Scientist: The target is a SnoaL-like polyketide cyclase from Phaeobacter: MQLTPKEMLNRWLQELWVKGNNSILDELLADEAGSGDLIPDIAMKKAEFAVLAEAMRALCCDIQVQITHAVEAGDWVAVRIQVDAVGIHESRPVQATGQIMARAVQGKFHELISQFDFLTLFECLGQMPENTLPICLTGQQLTWTSPALKA

The starting minibinder is: SKNERFRLKIETDPGAKLAIRLFKQLYYEEDEVDRIEYDPDTQTYTVYDEDDNELIVGYKDGDDWVIEVN

This is the structural model for those sequences.
Amino acid sequence: MQLTPKEMLNRWLQELWVKGNNSILDELLADEAGSGDLIPDIAMKKAEFAVLAEAMRALCCDIQVQITHAVEAGDWVAVRIQVDAVGIHESRPVQATGQIMARAVQGKFHELISQFDFLTLFECLGQMPENTLPICLTGQQLTWTSPALKA
Amino acid sequence: SKNERFRLKIETDPGAKLAIRLFKQLYYEEDEVDRIEYDPDTQTYTVYDEDDNELIVGYKDGDDWVIEVN
Repeated sequence: MQLTPKEMLNRWLQELWVKGNNSILDELLADEAGSGDLIPDIAMKKAEFAVLAEAMRALCCDIQVQITHAVEAGDWVAVRIQVDAVGIHESRPVQATGQIMARAVQGKFHELISQFDFLTLFECLGQMPENTLPICLTGQQLTWTSPALKA
Repeated sequence: SKNERFRLKIETDPGAKLAIRLFKQLYYEEDEVDRIEYDPDTQTYTVYDEDDNELIVGYKDGDDWVIEVN
């Protein structure tokens, strides 16, 4: 039985992002498929997805992802997802959301357009100050005292 | 040549690998890059063009990672 586009997205989320089974990349992505929106100015192809997913699993444990809303039309599916996890430092609770639009043809995604709330993720992880979004909405600039400096 | 050098506190090995790939895409077009190699003995990532020029070199220096964009 052929999976529906929603079922394919759920497998994508569980196998790649939760379990780290990188074989899913060749199983579900067409060679030309990618995401241009997930990280601005970064083309997300199979290798980028694998490396990013590994990096996220290194920052979080107990990762759970669920599709909370889904709309299908023709070859397209659009979903809202919720991610729940525990950060590696101080066992910080993580809850963030995202959206994915995908076009599935013959069991493979040919387009996969993602946006994710990384700001919330990094606030949860303690990598960004609390209330960054509302502070910046007022026009106030935030500055980091991070040890990462240009040499 | 770009001639930039960054010193970053990257806490995980997968984070370092991600950083190299991000810098590659931010500084070079896909057709300028041939390959990425990792030397585990020196903990060094090198991004090469097809003529074996070193476009990016990233290595661990104490607790930090240094990324040089050439």

Where do they meet?

Colleague: All structures and binding effects here are computed, with no experimental measurements behind them. The binder's first helix lays P14, K17, L18 and R21 along a target helix running through E48, V51, L52, E54, A55 and A58. Binder L22, Q25 and L26 meet the target loop at I42. I'll mark target residues as such; the rest are the binder's.

Scientist: If the first step is R21->Y, is the result a stronger or weaker binder?

Colleague: Stronger, by prediction. Arginine forms a salt bridge with target E48 and rests against target V51. Tyrosine keeps only the latter contact, and K17 loses its bridge to target E54. A flat ring may suit that nonpolar patch enough to outweigh those losses. This becomes the parent sequence.

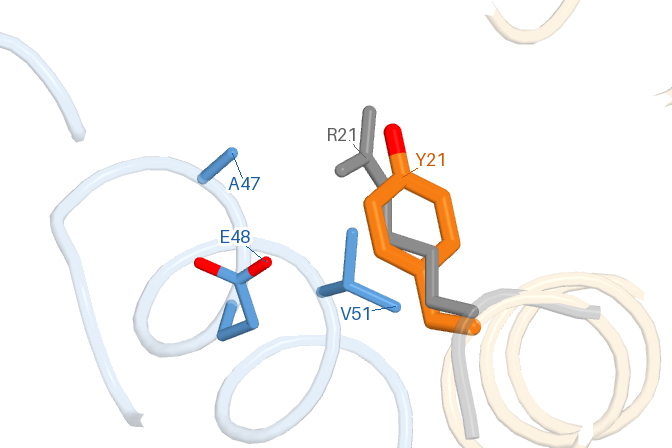
R21->Y beside target A47, E48 and V51, with the old side chain gray, the new one orange and target residues blue. Here and below, any dashes link polar atoms that lie close in one sampled model; the discussion ignores those that don't recur across predictions.

Scientist: What does L22->I do to complex formation?

Colleague: It is predicted to have little effect. Leucine nestles against target I42, while isoleucine, equally large and nonpolar, only grazes it. The parent sequence stays.

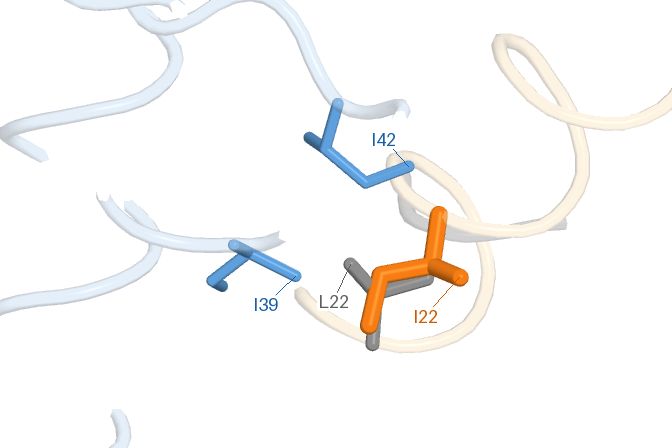
L22->I beside target I39 and I42.

Scientist: Does the L22->Y variant hold onto the target as well as the parent sequence?

Colleague: No, its modelled hold is far weaker. Tyrosine still meets target I42, and Y21 gains target A47, but L26 loses target I42 and E11 loses target H89. The larger ring may disturb how the helix sits.

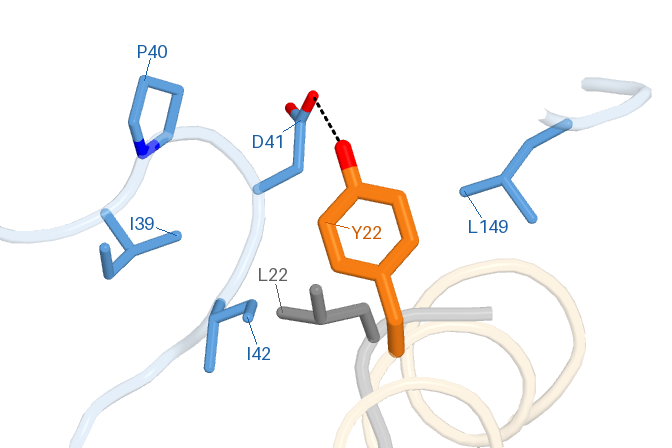
L22->Y beside target I39, D41 and I42.

Scientist: Would P14->K/G15->L bind more strongly or more weakly?

Colleague: Much more weakly, in the prediction. Early in the helix, P14 lies against target E54, A55 and A58, while G15 skims target A55. The variant cannot be placed reliably, so its contacts are unknown, and neither change can be blamed alone.

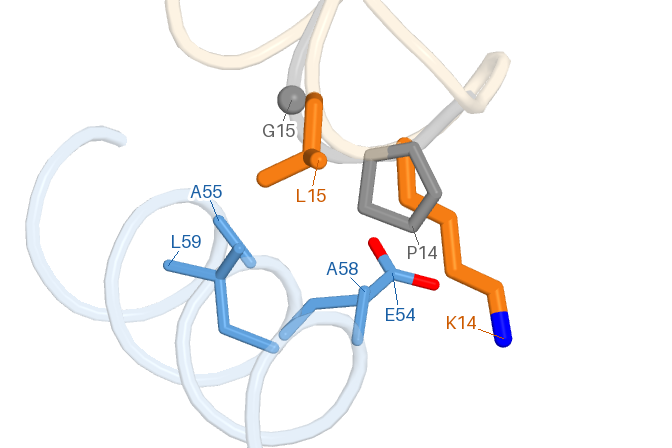
P14->K/G15->L with target E54, A55, A58 and L59.

Scientist: What is the outlook for the complex with P14->K/Q25->F?

Colleague: Its formation is predicted to be strongly disfavoured, again with no dependable arrangement. Q25 normally touches target I42 and A43, hydrogen-bonding to the latter's backbone and to target E48. Phenylalanine's side chain cannot make those bonds, but proline is also gone, so the causes are entangled.

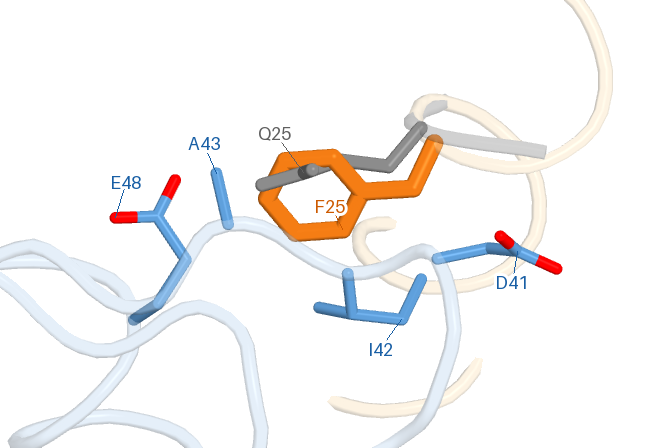
Q25->F, laid onto the parent sequence's pose, beside target D41, I42, A43 and E48.

Scientist: Does E4->D/Q25->H hold on as well as before?

Colleague: Yes, about as well, as modelled. On the first strand, D4 reaches target A151, where E4 has no lasting partner. Histidine keeps target I42 and the hydrogen bond to target E48, but loses target A43. L22 and L26 also leave target I42. Gains and losses may offset, and neither change is kept.

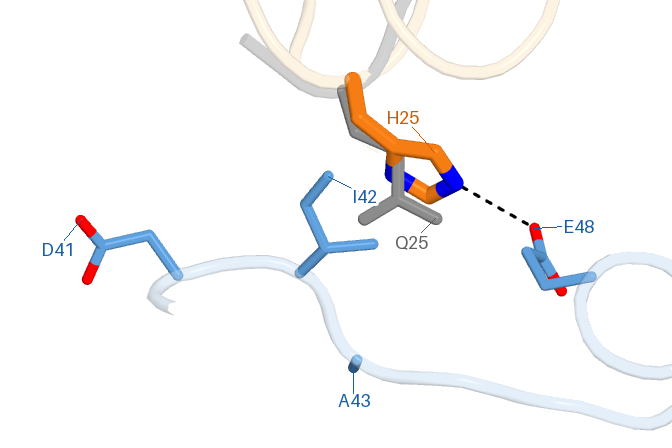
Q25->H beside target D41, I42, A43 and E48.

Scientist: Would you call T12->Y stronger or weaker?

Colleague: Weaker, by prediction. This loop residue trades target A58 for target L59, and contacts shift as far away as Q25, which stops nestling against target A43. The smaller threonine probably fits this edge better.

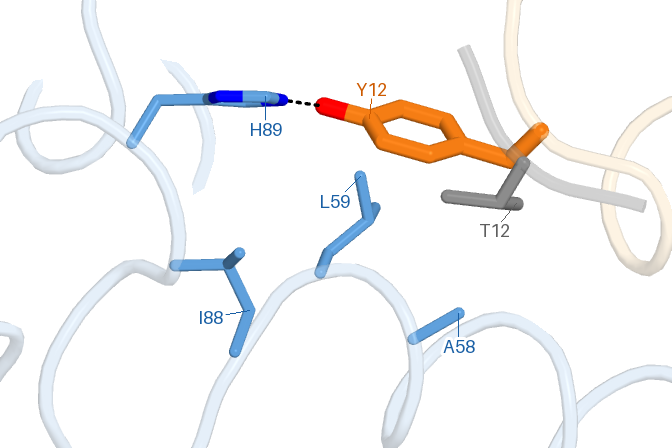
T12->Y beside target A58, L59, I88 and H89.

Scientist: How does L18->Y affect complex formation?

Colleague: It is predicted to be disfavoured. Mid-helix, leucine sits among target V51, L52 and A55. Tyrosine loses target V51, and P14 loses target A55, suggesting that a bulky ring fits this hydrophobic patch poorly.

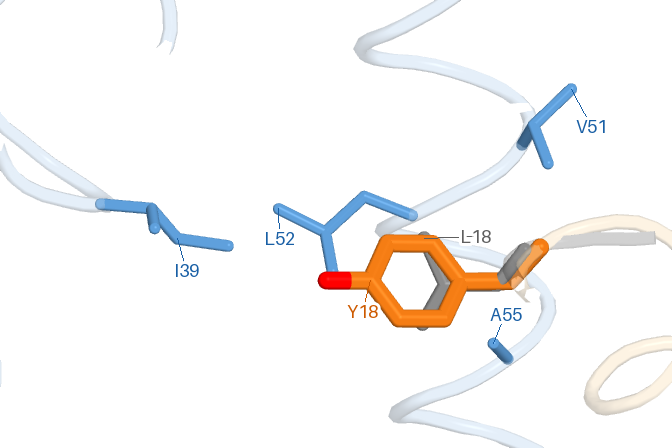
L18->Y beside target I39, V51, L52 and A55.

Scientist: Does R7->Y keep the same grip?

Colleague: Yes, the computed grip is similar. Arginine on the first strand has no stable target contact, and tyrosine merely brushes target A148.

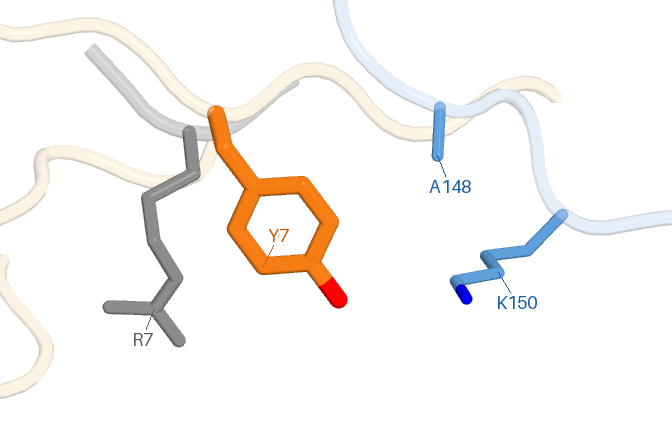
R7->Y beside target A148 and K150.

Scientist: And R7->M, stronger or weaker?

Colleague: Neither; predicted binding is comparable. Methionine, like arginine, finds no consistent partner, so the charge seems unimportant here.

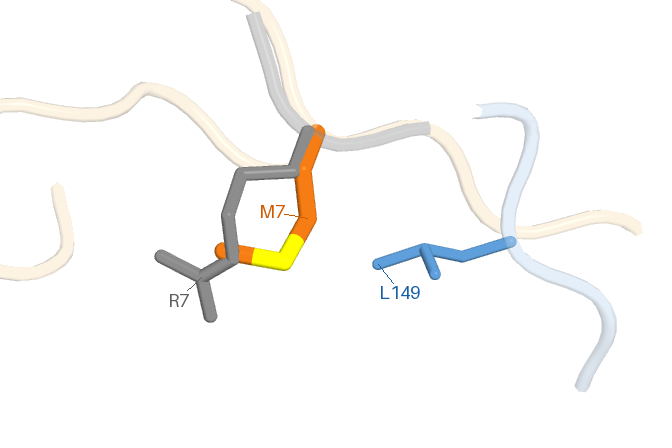
R7->M near target L149.

Scientist: What do you expect for the complex from E4->Y?

Colleague: Its formation is predicted to be unaffected. Neither glutamate nor tyrosine engages the target steadily from this strand position.

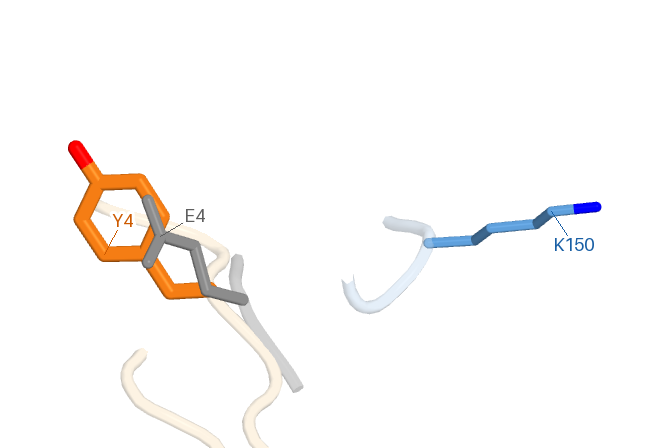
E4->Y near target K150.

Scientist: Does the R7->K variant hold on as well?

Colleague: Yes, just about, in the model. Lysine keeps the charge and likewise lacks a lasting contact. E11 and P14 stop resting against target H89 and A55 respectively, at no evident cost. The parent sequence still carries only R21->Y.

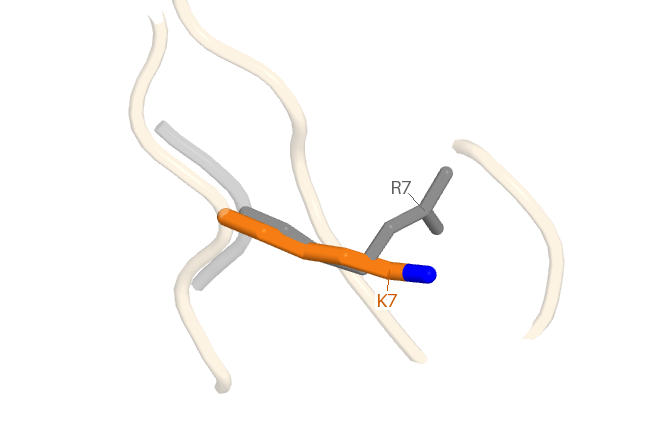
R7->K, with no target residue close enough to draw.

Scientist: Would L18->F give a stronger or weaker binder?

Colleague: Weaker, as computed. Phenylalanine keeps leucine's partners and adds target I39, yet P14 loses target A55 and E11 loses target H89. Both aromatic replacements fare worse, which points to ring bulk more than tyrosine's hydroxyl.

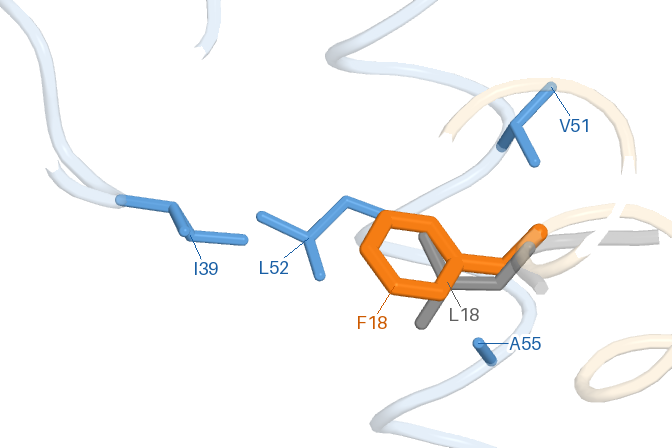
L18->F beside target I39, V51, L52 and A55.

Scientist: How does complex formation respond to Y21->I?

Colleague: It is predicted to be disfavoured. Isoleucine keeps target V51 and adds target E48, and E30 reaches target K45. However, L18 loses target V51, and Q25 no longer lies against target A43. A branched side chain may support the neighbouring packing less well than the ring.

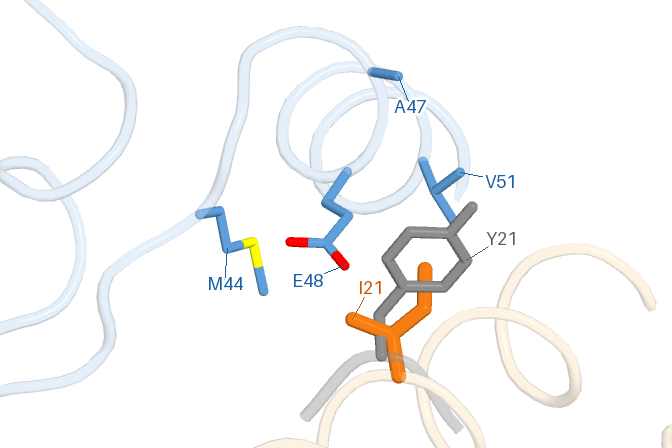
Y21->I beside target M44, A47, E48 and V51.

Scientist: Does P14->R preserve the hold?

Colleague: No, the expected hold is far weaker. Arginine touches the same target E54, A55 and A58, although contacts shift at E11 and Q25. Those contacts explain little; proline's compact, rigid shape near the helix start may be what matters.

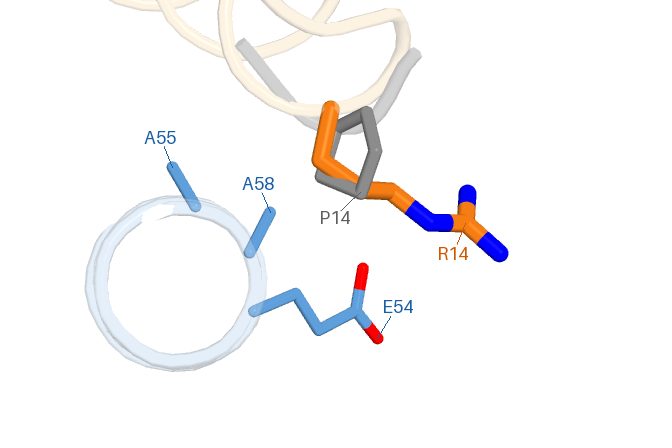
P14->R beside target E54, A55 and A58.

Scientist: If the step is E11->P, is binding stronger or weaker?

Colleague: Stronger, by prediction. Glutamate touches and hydrogen-bonds to target H89, whereas proline has no regular partner. The contacts don't explain the gain, though proline might stiffen the loop. It also suggests that losing target H89 does not by itself explain the earlier setbacks. E11->P joins the parent sequence.

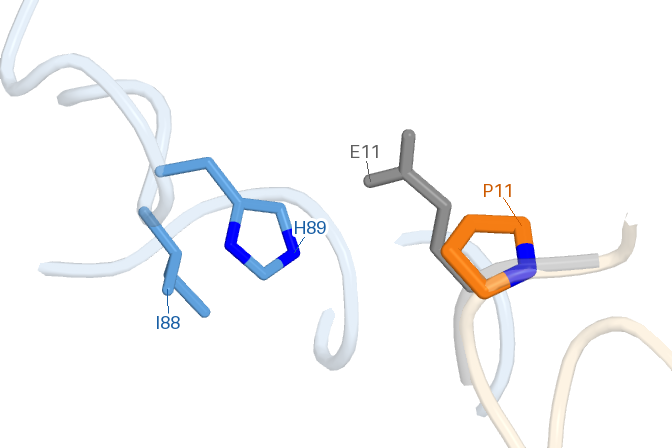
E11->P beside target I88 and H89.

Scientist: What would Y21->I/L22->Y do to complex formation?

Colleague: It is predicted to be strongly disfavoured. I21 touches target E48 as well as V51, and Y22 moves from target I42 to D41. L18 abandons target L52 and A55 for target I42, which L26 loses. The helix seems to shift, and each change was also unfavourable alone.

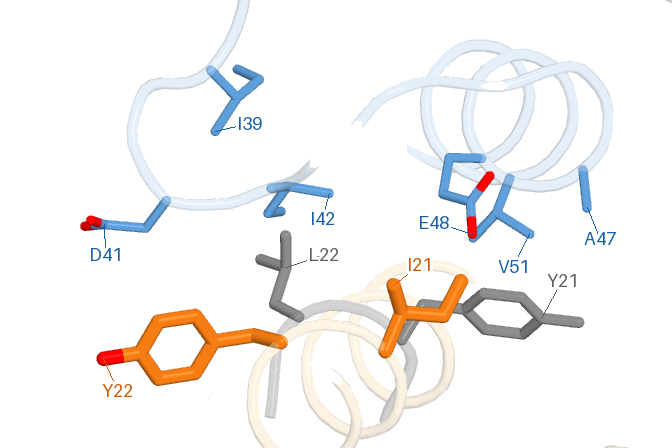
Y21->I/L22->Y beside target D41, I42, E48 and V51.

Scientist: With E54->P/I67->L, both on the binder, does it hold on as well as before?

Colleague: Yes, and even better, according to the prediction. Position 54 is in a loop and 67 on the fifth strand, and neither has a persistent target contact before or after. An effect on the binder's own fold is plausible, but neither change can be credited separately. Both are kept.

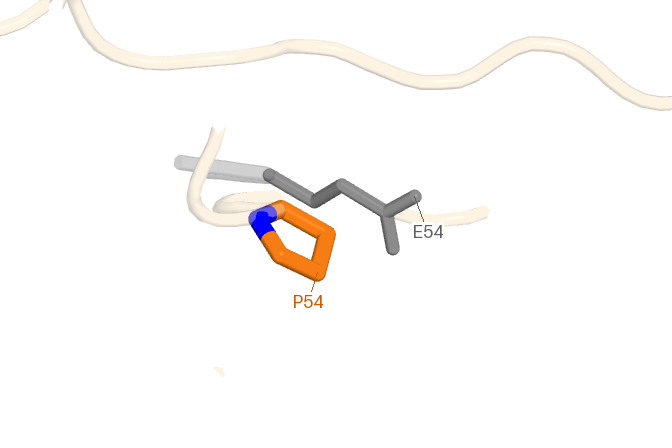
Binder E54->P, with no target residue close enough to draw.

Scientist: Which design comes out best overall?

Colleague: The one carrying E11->P/R21->Y/E54->P/I67->L: SKNERFRLKIPTDPGAKLAIYLFKQLYYEEDEVDRIEYDPDTQTYTVYDEDDNPLIVGYKDGDDWVLEVN

It is predicted to bind far better than the start, with a confidently modelled interface. Beyond the helix, T12 meets target A58, F6 meets target A148, and E30 forms a salt bridge with target K45.

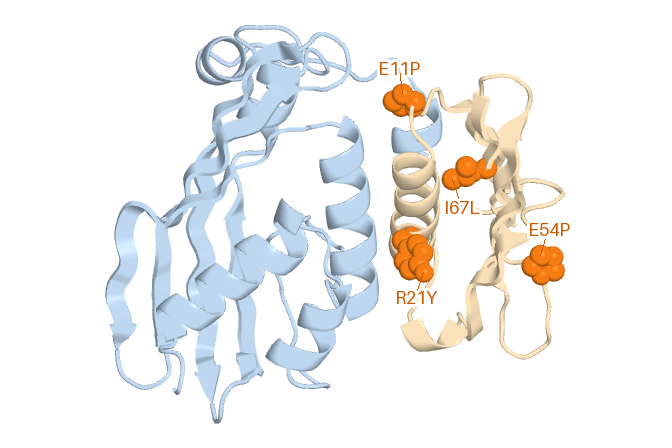
The final complex, with the target pale blue, the binder pale orange and side chains that differ from the start as orange spheres.

Scientist: So what does this target want from a binder?

Colleague: The predictions favour a helix fitted closely to a largely nonpolar surface. That means proline at 14 against target E54, A55 and A58, leucine at 18 among target V51, L52 and A55, and tyrosine at 21 over target V51. Aliphatic side chains at 22 and 26 cover target I42. Alongside them, K24 pairs with target E48, and position 25 supplies hydrogen bonds, with glutamine retained and histidine tolerated in a paired change.

They also favour proline at 11 and the P54/L67 pair, none in steady contact with the target, while the changes at 4 and 7 offer little. They argue against aromatic rings at 12, 18 and 22, isoleucine in place of Y21, and long, positively charged side chains at 14.